Interviewer: The target is a HEPN domain-containing protein: MAYEELRERGLVEEIRPDFRQVSLLLARASKDLATAGANLSIDKAWAYIIAYQAMLRAAKALVMAEGWRVKGRDQARTFVILIGEILGEEGRALVNGFDRMRRKRQDLMEEPQTPIPRYEVEGALKDAQALIEKLVELAREKNPQLALL

The starting binder is an antibody Fv: VH: EVQLVESGGGLVQPGGSLRLSCAASGFTFSGYNMNWVRQAPGKGLEWVGEIFAALFQKTTHYAESVKGRFTISRDDSKNSLYLQMNSLKTEDTAVYYCARTVWDEIDGKYTFLGLDPWGQGTTVTVSS VL: DIVMTQTPLSLSVTPGQPASISCKSSQSFDENEIAKLFNWVLQKPGQSPQRLIYEASNRDSGVPDRFSGSGSGTDFTLKISRVEAEDVGVYYCMQNGNPITFGQGTKLEIK

In silico complex, binder last:
Amino acid sequence: MAYEELRERGLVEEIRPDFRQVSLLLARASKDLATAGANLSIDKAWAYIIAYQAMLRAAKALVMAEGWRVKGRDQARTFVILIGEILGEEGRALVNGFDRMRRKRQDLMEEPQTPIPRYEVEGALKDAQALIEKLVELAREKNPQLALL
Amino acid sequence: EVQLVESGGGLVQPGGSLRLSCAASGFTFSGYNMNWVRQAPGKGLEWVGEIFAALFQKTTHYAESVKGRFTISRDDSKNSLYLQMNSLKTEDTAVYYCARTVWDEIDGKYTFLGLDPWGQGTTVTVSS
Amino acid sequence: DIVMTQTPLSLSVTPGQPASISCKSSQSFDENEIAKLFNWVLQKPGQSPQRLIYEASNRDSGVPDRFSGSGSGTDFTLKISRVEAEDVGVYYCMQNGNPITFGQGTKLEIK
């Protein structure tokens, strides 16, 4: 449903799923999350930004596994919409966290002196981990070989 | 029940080394930052250091009084926290506690809930 | 490092009477919410420390409602409306503004 509406708006396009590429994106998402965690004691804002990027790569992997690619303007918001549809009511807390981090990441990029407390960044990294684990699980269910990582 | 149990304390001479262990049970150990806190005889609590959860790449932080001499590590497969103490001084004499950093999402915000639980402590005596 | 200064360092109280402990931090955090990082910890005689109050004013599970915490900025207070014999021990303020620091402790005794 959401895919068809977004396609009509030029925000997604159909592709053939490439499960080797899906596996590479998921692996990169995991590496990005580890990099975010390592940066917590070095640069909190950067840790937050990298954690968001990790979630976005996992979302790209799942959308590709379903046979779609996001395109056009405001792609980050399109991913929030799609992941919201896929996860449904059960995943609403995860999607709310994803959208909150999308907005906060924008603030951090535009205003470099924006303060962010350590425990907010720790929480964001935990939210990112939880979303990525769920997206990996769903992406693996789409793979005919069941061996994504 | 969430539980922490320290071991490895004892008597050691100045300049010596000692390794403390903390066995954890009743919770997902790898998901929590862990601390060492000490208490000299008749004195107050002093934070020694922290090791972050696996998600945060197990980075470590130390009180200035122990930097370069103490090393915190963890083995998440064994639910165990360690404190390696080298170049010990008489002022390192204390009861050593391990304690778990607790925080949770409350009303959409991450809230620090303090250190809970604490272990029962293990005594280190540094004396000639 | 943030220095936590407790007063008094010792308190002797008749059972049933109130008690008050003050804790002052050497500075406010740049992140504007030091109260969210502020705890009270109790160490009863012969026991390990235990969490008492978190976020400056929230009682931990099982803590009687005669305990109350308050404060903002750099000034925090723990009050016991009616001291009982089981309340004896050493009370510490604690903060986790990186690094964790403790106050000196306040020993509460029964007169």

Where does it sit?

Designer: On a mostly helical surface, spanning target L33 to K44 and P115 to Q129, plus R100. Binder residues carry HC or LC for heavy or light chain, numbered sequentially along each, and unprefixed residues are the target's. All structures and binding outcomes here come from computation, not measurement.

Interviewer: What does HC F56->V do, in CDR-H2?

Designer: Predicted affinity falls sharply. The phenylalanine rests against L40, E122 and L125, whereas the mutant cannot be placed reliably. Valine is probably too short to cover that patch.

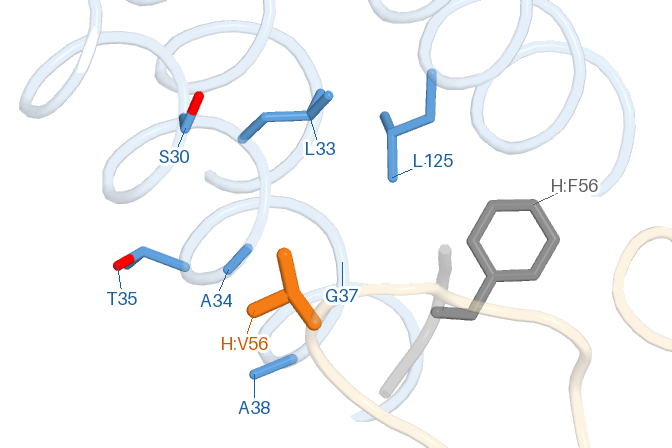
HC F56->V overlaid on the earlier pose near target L33, G37 and L125, with the old side chain gray, the new one orange and target residues blue. Only one of the repeated predictions is pictured each time, with dashes for its possible hydrogen bonds; the discussion ignores those that don't recur across predictions.

Interviewer: And HC Q57->S + HC F112->I, in CDR-H2 and CDR-H3?

Designer: Predicted binding is much weaker. The glutamine lies along A34, G37 and A38, and the phenylalanine meets Y119. Both replacements are smaller and may leave gaps, but no dependable pose emerges, and neither edit can be blamed individually.

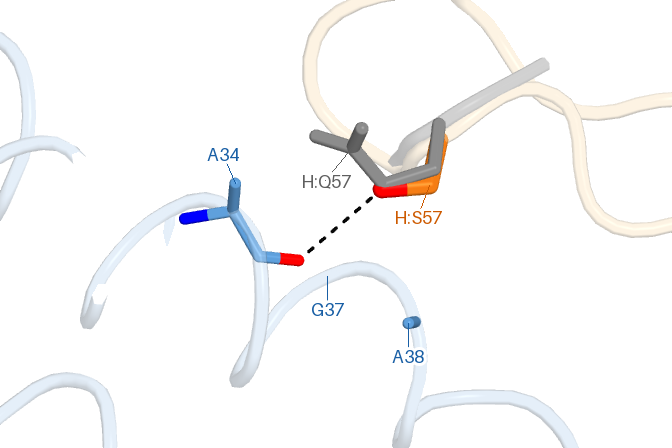
HC Q57->S beside target A34, G37 and A38.

Interviewer: What about HC W103->I, in CDR-H3?

Designer: The modelled interface deteriorates severely. Tryptophan covers Y119, E122, G123 and K126 and hydrogen-bonds to E122. Isoleucine has neither the broad ring nor a side-chain donor, which may explain why the mutant's placement is uncertain.

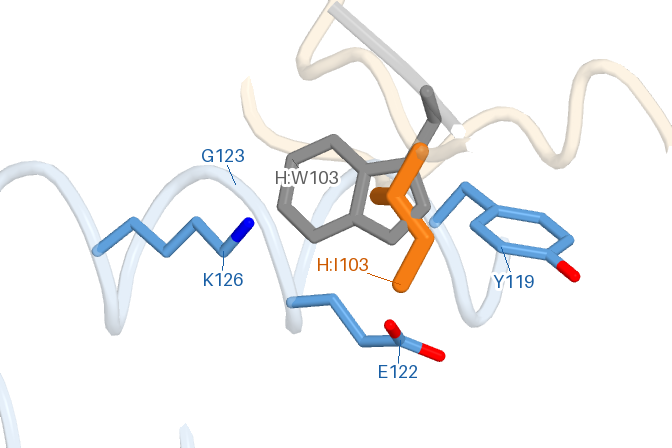
HC W103->I overlaid on the earlier pose, with target Y119, E122, G123 and K126.

Interviewer: How does HC F56->Y + LC G97->W fare?

Designer: Predicted affinity rises, and this becomes the current lead. Tyrosine keeps the ring contacts with L40, E122 and L125 and adds a hydrogen bond to the E122 backbone. In CDR-L3, tryptophan reaches P117, where glycine has no lasting contact. Aromatic rings generally sit well against proline, so either edit, or both, could be responsible.

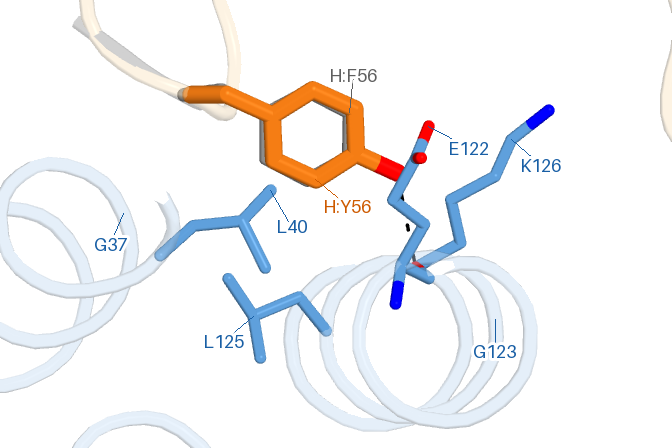
HC F56->Y among target L40, E122 and L125.

Interviewer: Suppose that design takes HC Y56->L?

Designer: The predicted effect is strongly negative. Tyrosine's packing and backbone hydrogen bond give way to a complex with no trustworthy pose. Together with the valine result, this suggests that hydrophobicity is not enough and the patch prefers a flat ring.

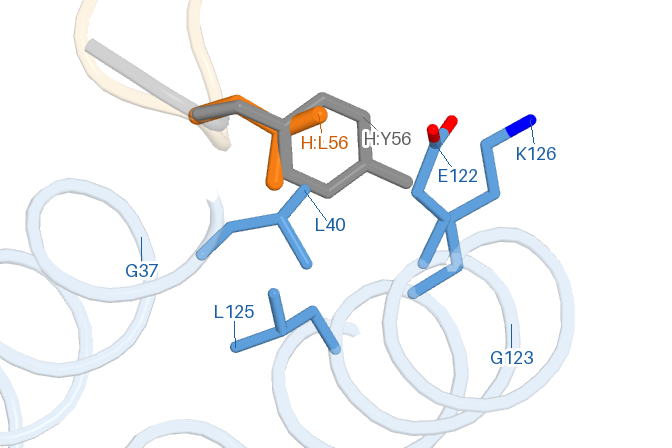
HC Y56->L among target L40, E122 and L125.

Interviewer: And HC Y110->F, in CDR-H3?

Designer: It is predicted to diminish binding. Tyrosine lies against G123 and hydrogen-bonds to its backbone and to D127. Phenylalanine contacts G123 and K126 but makes neither bond, so the hydroxyl appears to matter.

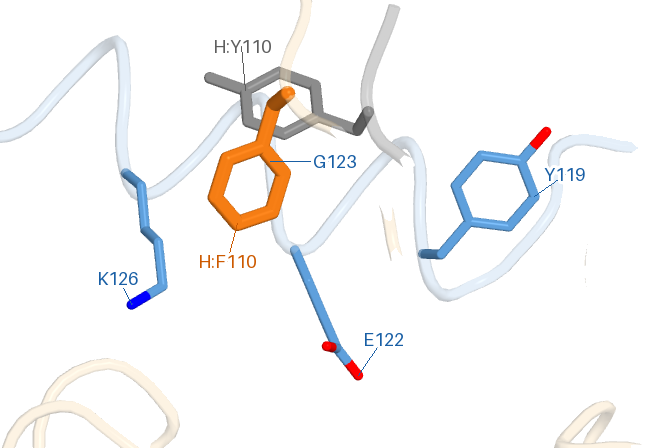
HC Y110->F near target G123 and K126, with the old binder overlaid on the new pose.

Interviewer: What happens with HC L55->G + HC Y56->Q + HC Y110->F?

Designer: Predicted affinity falls steeply, and the pose is unresolved. The mutant gives up the leucine that touches L33, L125, K126 and Q129, the neighbouring ring over L40, E122 and L125, and the hydroxyl that reaches D127. Each loss plausibly costs something, though their shares are unknown.

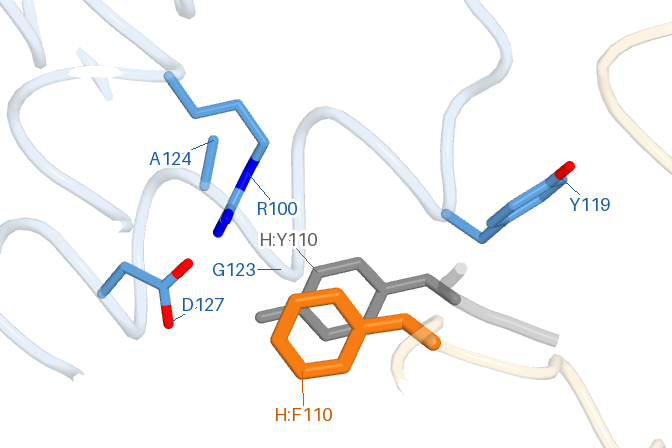
HC Y110->F overlaid on the earlier pose, with target R100, G123 and D127.

Interviewer: What does LC N98->D do, in CDR-L3?

Designer: It is predicted to boost binding greatly, making this the current lead. Asparagine only grazes R118, while the similarly sized aspartate forms a salt bridge with it. That charge pairing is the likely cause. The heavy chain also gains packing, with HC T101 and HC F112 against Y119, and HC Y110 against E120.

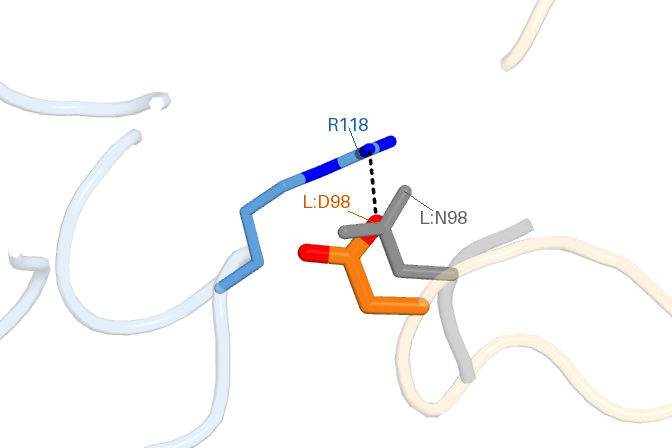
LC N98->D beside target R118.

Interviewer: How about HC L55->Y, in CDR-H2?

Designer: The modelled interface deteriorates badly. Leucine nestles among L33, L125, K126 and Q129, but with tyrosine there is no convincing arrangement. The larger, more polar ring may not fit that space.

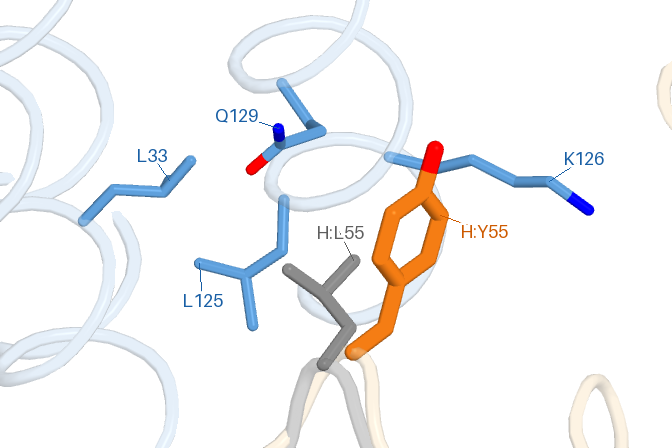
HC L55->Y among target L33, L125, K126 and Q129.

Interviewer: And HC Y56->S + HC T101->Y?

Designer: Predicted binding is far weaker. Serine merely brushes G37, L40, E122 and L125 and lacks tyrosine's backbone hydrogen bond. In CDR-H3, the new tyrosine meets Y119 as threonine does, while LC N96 loses its packing and hydrogen bond there. The missing ring is a likely cause, though crowding around Y119 could contribute.

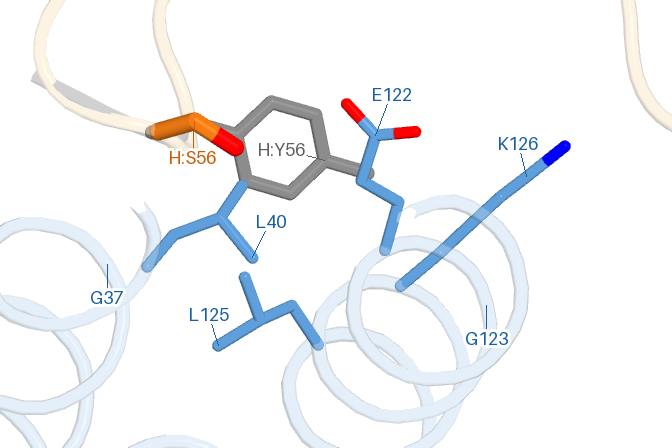
HC Y56->S with target G37, L40, E122 and L125.

Interviewer: What comes of HC L55->K?

Designer: A large fall in predicted affinity, with no reliable pose. Lysine would bring a charge to leucine's place beside the nonpolar L33 and L125, and close to the positive K126. Like the tyrosine result, this points to a preference for a medium-sized, nonpolar side chain.

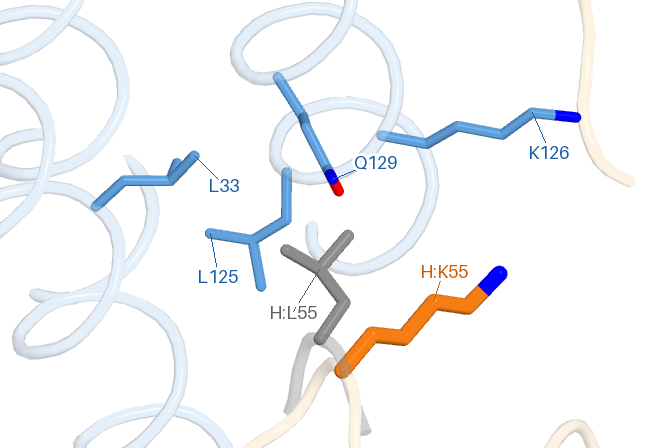
HC L55->K among target L33, L125, K126 and Q129.

Interviewer: What about HC Y56->F + HC Y110->W + LC F38->L?

Designer: That is predicted to diminish binding substantially. Phenylalanine keeps the packing and adds K126, but drops the bond to the E122 backbone. At HC 110, tryptophan still bonds to D127 and gains a bond to the G123 backbone, while trading R100, Y119 and E120 contacts for packing against K126 and D127. LC 38, in CDR-L1, has no consistent target contact either way. HC T101 also loses Y119, and HC W103 its packing against E122 and G123, so CDR-H3 may be displaced. No single edit can be singled out.

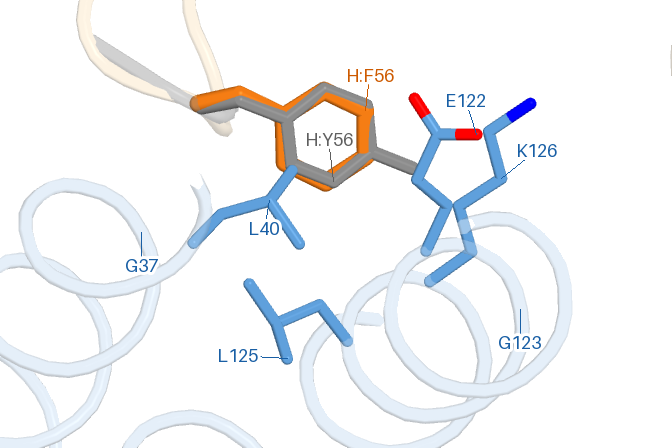
HC Y56->F with target L40, E122, L125 and K126.

Interviewer: And HC K58->Y + HC K109->R, in CDR-H2 and CDR-H3?

Designer: The predicted effect is negative. Neither position engages the target steadily before or after, so direct contacts do not explain it. The effect may be indirect: HC Y110 swaps E120 for K126, HC T101 leaves Y119, and HC W103 leaves G123.

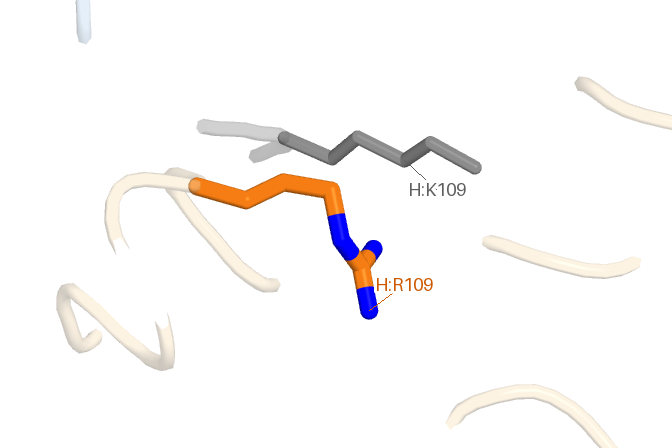
HC K109->R, with no target residue near enough to be drawn.

Interviewer: How does HC F52->L + LC E31->Y + LC N96->H turn out?

Designer: The modelled interface improves, and this becomes the current lead. The edited residues' own contacts do not show why. In CDR-H2, phenylalanine presses against L40 and R118, whereas leucine only skims them and S41. In CDR-L3, histidine gives up asparagine's packing and hydrogen bond with Y119 and hardly reaches R118. LC 31, in CDR-L1, holds no contact in either form.

Elsewhere, HC T101 loses Y119, but framework residue HC H61 gains a hydrogen bond to S41, LC K36 a salt bridge with E120, and LC L37 packing against P117. The binder may settle differently, though the credit cannot be divided among the edits.

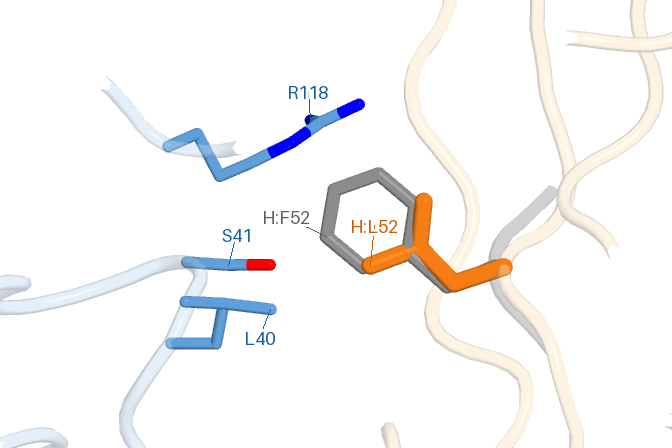
HC F52->L beside target L40, S41 and R118.

Interviewer: Which design is best overall?

Designer: That one, with predicted binding far stronger than at the start and a confidently modelled interface. It carries HC F52->L + HC F56->Y + LC E31->Y + LC N96->H + LC G97->W + LC N98->D.

Its sequence is: VH: EVQLVESGGGLVQPGGSLRLSCAASGFTFSGYNMNWVRQAPGKGLEWVGEILAALYQKTTHYAESVKGRFTISRDDSKNSLYLQMNSLKTEDTAVYYCARTVWDEIDGKYTFLGLDPWGQGTTVTVSS VL: DIVMTQTPLSLSVTPGQPASISCKSSQSFDYNEIAKLFNWVLQKPGQSPQRLIYEASNRDSGVPDRFSGSGSGTDFTLKISRVEAEDVGVYYCMQHWDPITFGQGTKLEIK

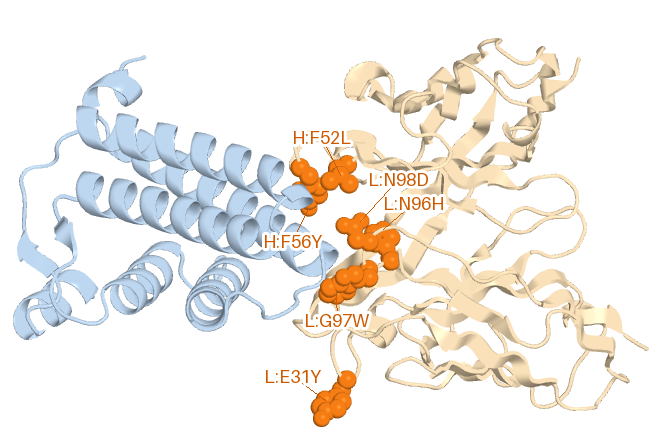
The whole final complex, with the target pale blue, the binder pale orange and side chains that differ from the start as orange spheres.

Interviewer: So what does this target want from a binder?

Designer: The predictions favor a closely fitted heavy-chain core. That means leucine at HC 55 against L33 and L125, an aromatic ring at HC 56 over L40, E122 and L125, and tryptophan at HC 103 across Y119 to K126. They also favor rings that can hydrogen-bond: tyrosine at HC 110 reaches G123 and D127, and at HC 56 it reaches the E122 backbone, although that benefit is never isolated.

On the light chain, they favor aspartate at LC 98 near R118, the clearest single gain, even though its salt bridge is not among the final model's steady contacts. Tryptophan at LC 97, which ends up covering P115, I116 and P117, also looks suitable, but its evidence comes from a paired edit. Around these, the final model pairs opposite charges: HC E50 with R118, HC E105 with R100, and LC K36 with E120.

The predictions disfavor replacing the rings at HC 56 or HC 103 with smaller, nonaromatic side chains, putting a bulky ring or positive charge at HC 55, and removing the hydroxyl at HC 110. They also caution against assuming that loop positions without target contacts are free to change.